The target is coenzyme PQQ synthesis protein D (PqqD) from Microbacterium, or possibly one domain of it. Its binding site spans a strand edge, nearby loops and several helices, mixing hydrophobic and acidic side chains. The binder is an antibody Fv whose heavy chain (HC) and light chain (LC) are each numbered sequentially. Every structure and binding outcome here is computed rather than measured.

Target sequence: MGHSETQQWRIADAVAWTSNSDGIVALDLESETAHPTALLGTAAFIWDELDANGPIDTEHLLRNIAMAFEVGVDEIRADVIDLLATLRDGGLATTQVSTTVG

Starting design: VH: QVQLVQSGAEVKKPGSSVKVSCKASGGTSNDRRVSWVRQAPGQGLEWMGWINEKSGHTNYAQKFQGRVIITADESSNTAYMELNSLKSEDTAVYYCAKGEGSDDENVIDFGIGGFDIWGQGTMVTVSS VL: DIVLTQTPLSLPVSLGDQASISCRSSQSINPYRGIYPYHWYLQKPGQSPKLLIYKVSNLDSGVPDRFSGSGSGTDFTLKISRVEAEDLGVYFCSQSKPFKPITFGAGTKLELK

Modelled complex:
Amino acid sequence: MGHSETQQWRIADAVAWTSNSDGIVALDLESETAHPTALLGTAAFIWDELDANGPIDTEHLLRNIAMAFEVGVDEIRADVIDLLATLRDGGLATTQVSTTVG
Amino acid sequence: QVQLVQSGAEVKKPGSSVKVSCKASGGTSNDRRVSWVRQAPGQGLEWMGWINEKSGHTNYAQKFQGRVIITADESSNTAYMELNSLKSEDTAVYYCAKGEGSDDENVIDFGIGGFDIWGQGTMVTVSS
Amino acid sequence: DIVLTQTPLSLPVSLGDQASISCRSSQSINPYRGIYPYHWYLQKPGQSPKLLIYKVSNLDSGVPDRFSGSGSGTDFTLKISRVEAEDLGVYFCSQSKPFKPITFGAGTKLELK
Repeated sequence: MGHSETQQWRIADAVAWTSNSDGIVALDLESETAHPTALLGTAAFIWDELDANGPIDTEHLLRNIAMAFEVGVDEIRADVIDLLATLRDGGLATTQVSTTVG
Repeated sequence: QVQLVQSGAEVKKPGSSVKVSCKASGGTSNDRRVSWVRQAPGQGLEWMGWINEKSGHTNYAQKFQGRVIITADESSNTAYMELNSLKSEDTAVYYCAKGEGSDDENVIDFGIGGFDIWGQGTMVTVSS
Repeated sequence: DIVLTQTPLSLPVSLGDQASISCRSSQSINPYRGIYPYHWYLQKPGQSPKLLIYKVSNLDSGVPDRFSGSGSGTDFTLKISRVEAEDLGVYFCSQSKPFKPITFGAGTKLELK
């Protein structure tokens, strides 16, 4: 029986954050050089999606963002993937592989 | 403190093209978009488009679709705006602008802030 | 595109007056976290625009507290409690709905009577 593999996004294990009216302040607790990172604008929304719905497939995340901002998935794909990669490079988000077994 | 420094003034003939540069220096900006905004003499501000400097994705105002090309060279921290088929009505000061001008690399902002960093402006005069 | 209509287009004042400038949006933008992406800029003669107020009501760094912004839905207002000479110039409202074209109002010239 086959299975499908999808990339899922989630908040990294060692991250602490707080929420305020402007957005999110997040900190990688395992980074020796980390300063808190402010996530503003669309980055704060993406964080809220990861918090609420992660681990989440990339395509599901894109659909949720597109719906919330009343845009098409193709209009935002490149920008959102770039932002997710930025969060991963900063140690705030990470990926995992999900295997769906029937 | 991020600064945007633009190329110098240009005088162009109708039907020609202009390419204005915008170089970021003096720090980093956490907003990956560079916008271009123009202002004809005695007139208001007119957004032309933006580019995401990392992904290369562009969005253009409908009025400029087909005439404007916005590009970026991430390695030199420089964005460019090219406007083709110039007319006298294109005589304006052209600005580049970005949101979130913090030197603090620990701010990530994508999309809903205002422009707090502006270039000095480039006067483009289109005259026969 | 979202059209922003500013009123008035010209606002003659005496120094010390209160001033109020309106910006009306052609569409409502659903706020995220209560945040409306509407901003105000001041442009003085010969200068680039400068951000005054972002996200409706937040003063940019160095902006005096005689400035305030308010609004929701489609109606947004900038107020100056006591106009000073340095406040003269052209005020623009703007919107920056994520992933969509950015637009500006036509401007309001604040000038001495």

At the outset, HC CDR-H3 pairs its backbone with target A38 and L40. CDR-H1 and CDR-H2 face the helix bearing target D79 and D82, while the LC reaches target D48 and F69. Residues without a chain label belong to the target.

## HC 106 and 112

The first mutant alters CDR-H3 by N to I at position 106 and I to E at position 112, and its predicted grip tightens. HC I106 keeps the backbone hydrogen bond to A38, adds one to P36 and packs on T37, consistent with isoleucine's preference for strands. HC E112 trades packing on G41 for hydrogen bonds to T42, including its backbone, where a carboxylate suits the start of a helix. Either swap may be responsible, and both enter the current lead.

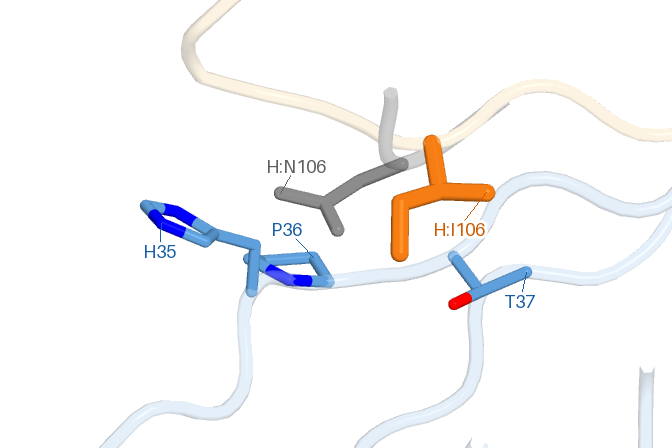
N to I at HC 106 beside target H35, P36 and T37, with the old side chain gray, the new one orange and the target blue. Dashes in these pictures mark polar contacts in a single prediction; the text goes by what most predictions agree on, which may be fewer bonds.

## HC 103 and LC 99

With D to N at HC position 103 and F to I at LC position 99, one would expect far weaker binding than from the current lead. HC 103, in CDR-H3, has no steady contact in either form. LC F99, in CDR-L3, lies against T42, I65, I76, D79 and V80, whereas isoleucine reaches only E75 and I76. Poorer filling of this largely hydrophobic pocket is the likelier cause.

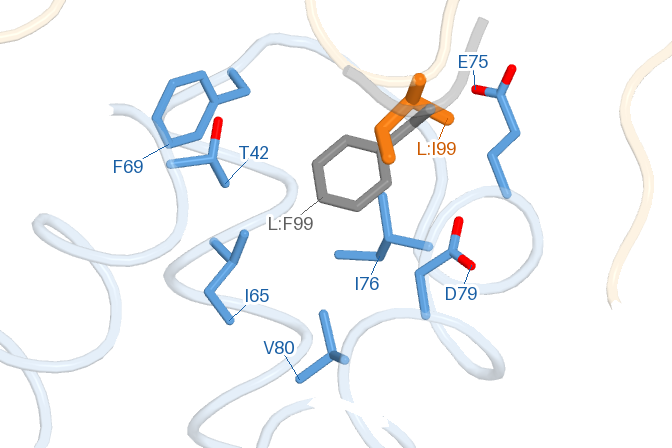
F to I at LC 99, with target I65, F69, I76 and V80.

## HC 57, 100 and 110, and LC 32

For H to V at HC position 57, E to Q at HC position 100, F to L at HC position 110 and Y to K at LC position 32, predicted affinity goes up. HC V57, in CDR-H2, extends its packing from A78 to D82. In CDR-H3, HC 100 remains away from the target, and HC L110 keeps T42 and D79 but loses A43, I46 and L83. LC K32, in CDR-L1, gives up A44 and a hydrogen bond to D48; it retains F45, packs on A68 and F69, and bonds to the A68 backbone.

HC R33 also gains a salt bridge to D82. The added positive charge may suit this acidic target, but no single swap can be credited. All four are carried forward.

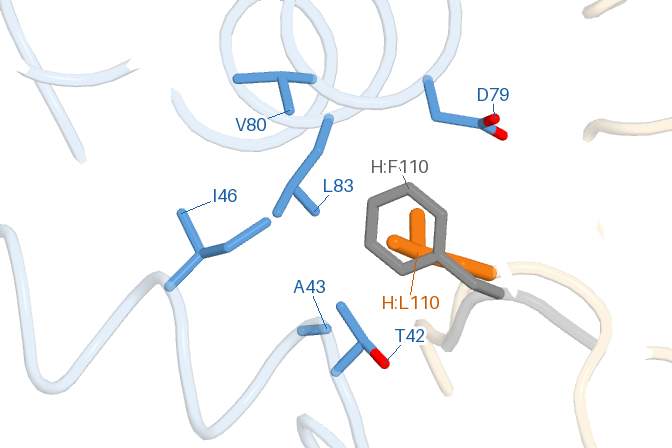
F to L at HC 110, with target T42, A43, I46, D79 and L83.

## HC 112 and LC 99

The current lead is altered by E to K at HC position 112 and F to I at LC position 99, and its modelled grip loosens greatly. No reliable pose emerges, so the new contacts are unknown. Lysine cannot accept the hydrogen bonds that glutamate takes from T42, but the isoleucine is already suspect, and their effects cannot be separated.

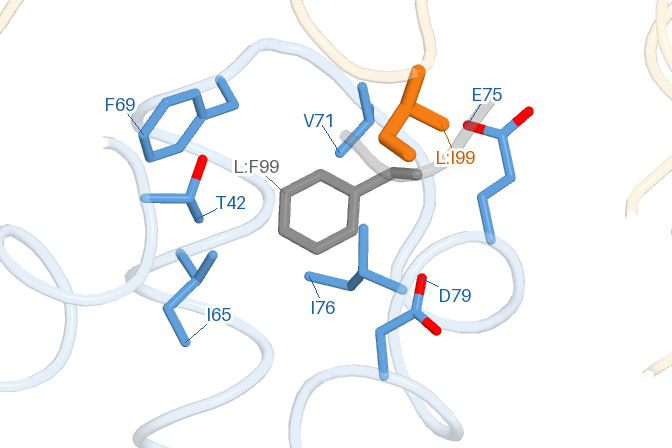
F to I at LC 99, with target T42, I65, F69 and I76.

## HC 50 and LC 99

One would expect the mutant with W to N at HC position 50 and F to W at LC position 99 to bind more weakly. LC W99 preserves the phenylalanine's contacts and adds a hydrogen bond to D79. HC N50, in CDR-H2, loses the tryptophan's packing on D79 and D82, and the salt bridge from HC R33 to D82 disappears. The cost probably lies in the HC, though neither swap is tested alone.

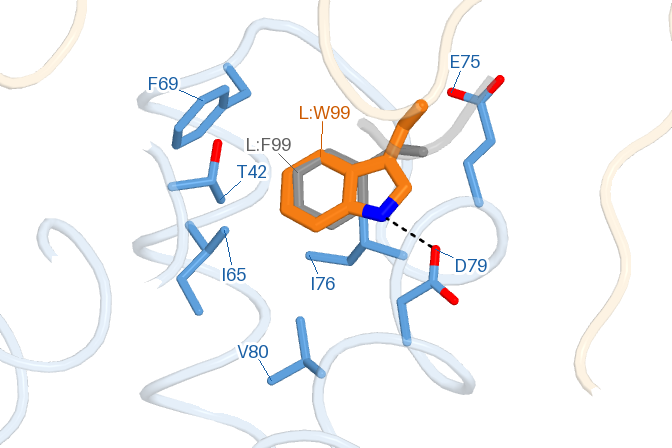
F to W at LC 99, with target I65, F69, I76 and D79.

## HC 110 and LC 33, 35 and 56

For L to G at HC position 110, together with LC swaps R to D at position 33, I to D at position 35 and V to A at position 56, predicted affinity goes down. HC G110 has no side chain to pack on T42 and D79. In CDR-L1, LC D33 forfeits the salt bridge to D48 and hydrogen bonds to S19 and N20, while LC D35 leaves G41. LC 56, in CDR-L2, has no steady contact before or after. The pose shifts and CDR-H3 pairs with the target strand in a different register, so the loss cannot be pinned on one swap.

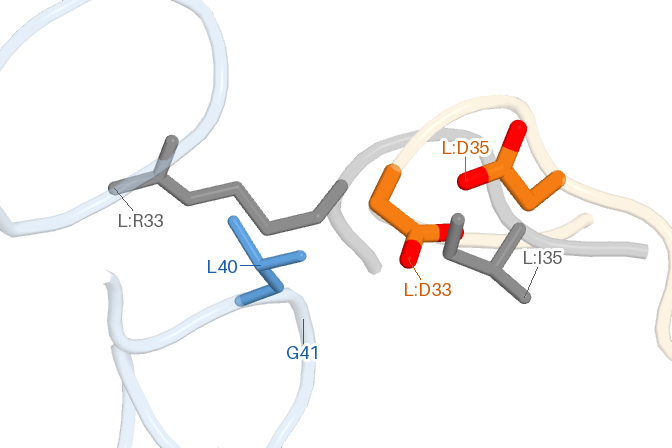
R to D at LC 33 and I to D at LC 35 near target L40 and G41, with the old binder laid onto the new pose.

## LC 98 and 100

CDR-L3 is altered by P to R at position 98 and K to N at position 100, and the computed grip loosens. LC R98 still packs on T42 and gains a salt bridge to D79, while LC N100 loses the one to E75. The exchange may be unequal, or the proline may help shape the loop around LC F99.

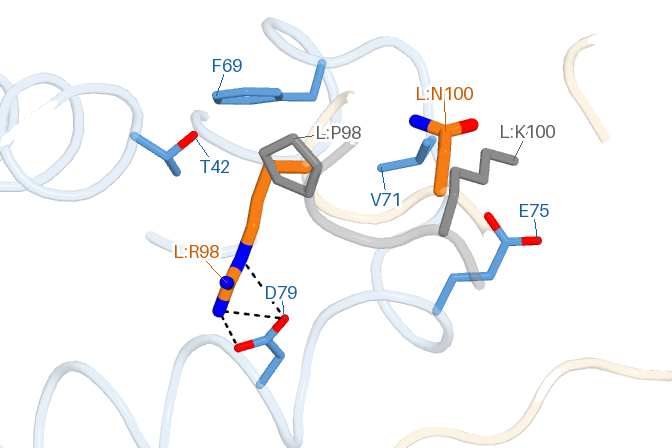
P to R at LC 98 and K to N at LC 100, with target T42, E75 and D79.

## HC 108

With I to V at HC position 108, one would expect binding about as tight as before. Valine retains the packing on T37, L39 and T86 and the backbone bonds to A38 and L40. Either β-branched side chain apparently serves, and the current lead keeps isoleucine.

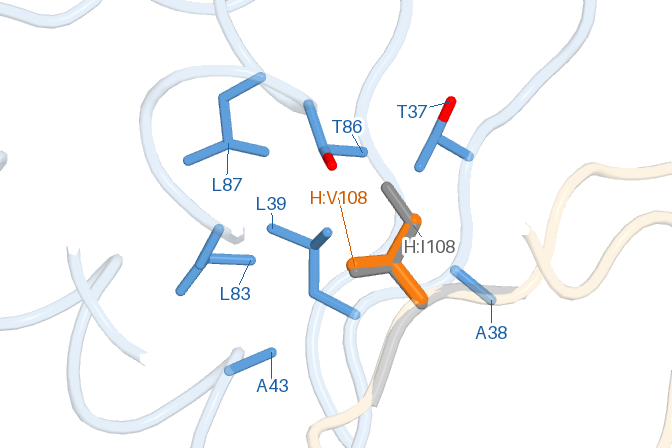
I to V at HC 108, with target T37, L39 and T86.

## LC 99

For F to L at LC position 99, predicted affinity falls sharply. Leucine still touches T42, F69, I76 and D79 but no longer reaches I65 or V80. Since this swap stands alone, it suggests that hydrophobicity is insufficient and the pocket needs the reach of an aromatic ring.

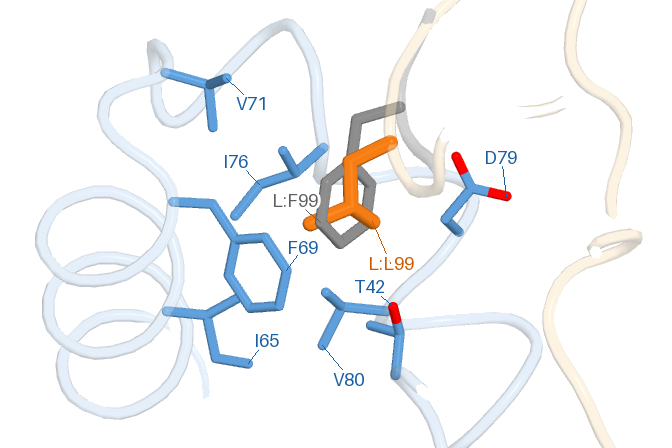
F to L at LC 99, with target I65, F69, I76 and V80.

## HC 32 and 112

The HC is altered by R to Y at position 32 and E to D at position 112, and the predicted grip loosens. HC Y32, in CDR-H1, loses the arginine's packing on T86 and its salt bridge to D89. HC D112 keeps the hydrogen bonds to T42, but the shorter side chain no longer packs there. Either loss could matter.

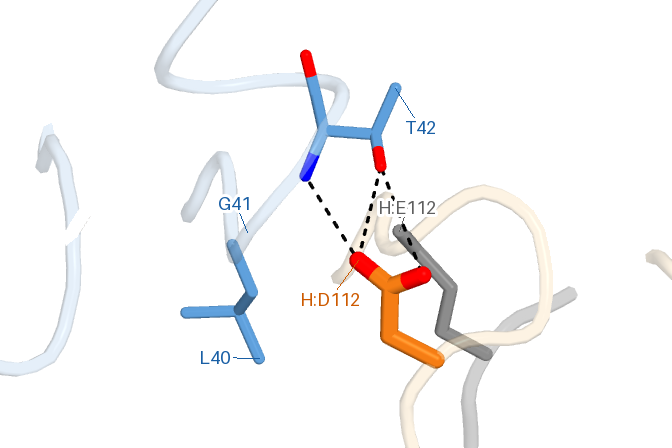
E to D at HC 112, with target L40, G41 and T42.

## HC 32, 33, 55 and 110

Given HC swaps R to S at position 32, R to F at position 33, S to L at position 55 and L to K at position 110, one would expect much weaker binding. Removing the CDR-H1 arginines abolishes their salt bridges to D79, D82 and D89. HC L55, in CDR-H2, packs on D82 instead of hydrogen bonding to it, and HC K110 loses T42 and D79. The pose and strand register shift, plausibly because the acidic helix loses so many partners at once.

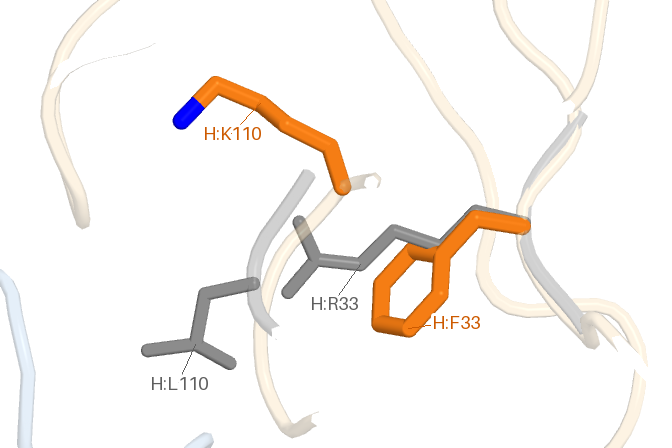
L to K at HC 110 and R to F at HC 33, with the old binder laid onto the new pose and no target residue close enough to draw.

## LC 99 again

For F to K at LC position 99, predicted affinity drops steeply, and the complex cannot be modelled with confidence. Despite the acidic residues nearby, a flexible, charged side chain is presumably a poor substitute for a ring among I65, F69, I76 and V80.

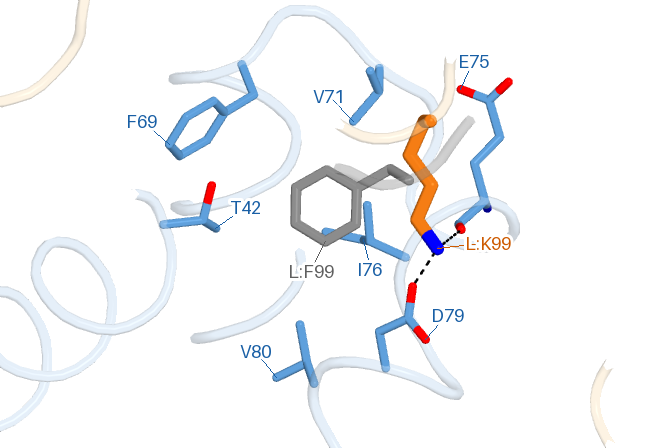
F to K at LC 99, with target F69, E75, I76 and D79.

## HC 31

CDR-H1 is altered by D to Y at position 31, and the modelled grip tightens. Neither residue touches the target steadily, and the only new contact is HC E105 packing on A38, so the contacts offer little explanation. Removing a negative charge may help against an acidic target. This mutant becomes the current lead.

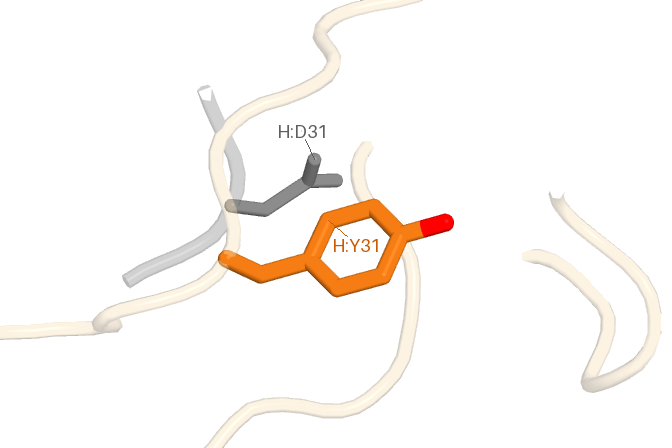
D to Y at HC 31, with no target residue close enough to draw.

## HC 109

With D to T at HC position 109, one would expect weaker binding. Both residues pack on L40, so the contacts do not explain the difference. Aspartate may support the shape of CDR-H3, and it is retained.

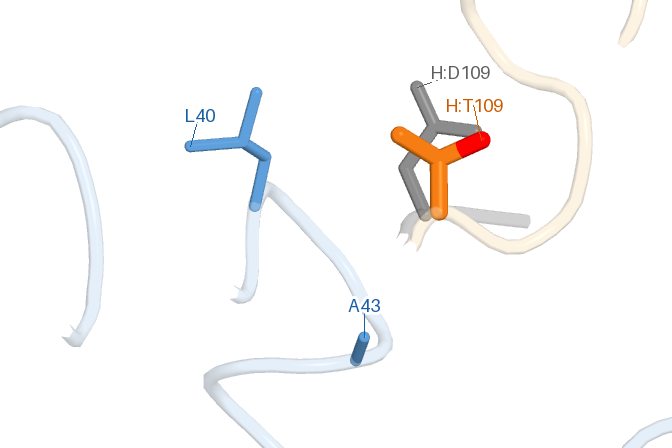
D to T at HC 109, with target L40 and A43.

## What the predictions favor

The best design is the HC Y31 mutant, which also carries HC V57, Q100, I106, L110 and E112, and LC K32. It is predicted to bind far better than the starting design, through a confidently modelled interface.

Final design: VH: QVQLVQSGAEVKKPGSSVKVSCKASGGTSNYRRVSWVRQAPGQGLEWMGWINEKSGVTNYAQKFQGRVIITADESSNTAYMELNSLKSEDTAVYYCAKGQGSDDEIVIDLGEGGFDIWGQGTMVTVSS VL: DIVLTQTPLSLPVSLGDQASISCRSSQSINPKRGIYPYHWYLQKPGQSPKLLIYKVSNLDSGVPDRFSGSGSGTDFTLKISRVEAEDLGVYFCSQSKPFKPITFGAGTKLELK

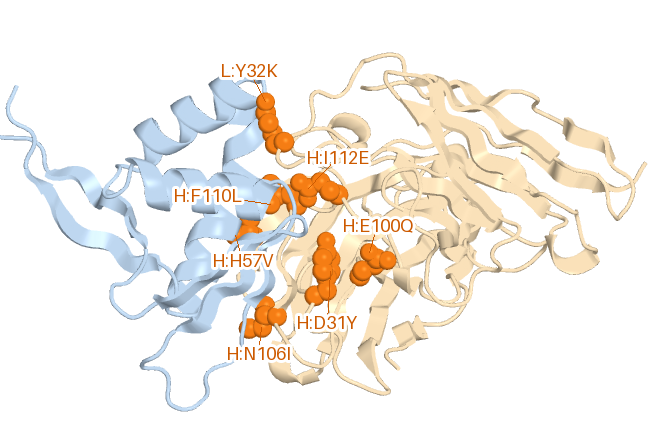
The final complex, with the target pale blue, the binder pale orange and side chains that differ from the start as orange spheres.

The predictions most clearly favor an aromatic ring at LC 99, filling the pocket around I65, F69 and I76. Phenylalanine is the supported choice, and tryptophan remains unresolved. Along the strand edge from P36 to L40, they favor backbone pairing by CDR-H3, with isoleucine or valine at HC 108 and aspartate at HC 109.

Evidence from combined swaps is less certain. It points to isoleucine at HC 106, and to a hydrophobic HC 110 and a glutamate at HC 112 against T42. The acidic surface appears to want arginines at HC 32, HC 33 and LC 33, lysine at LC 100, and tryptophan at HC 50 against D79 and D82. The models argue against aliphatic or charged replacements at LC 99, stripping basic residues from the interface, and restoring aspartate at HC 31.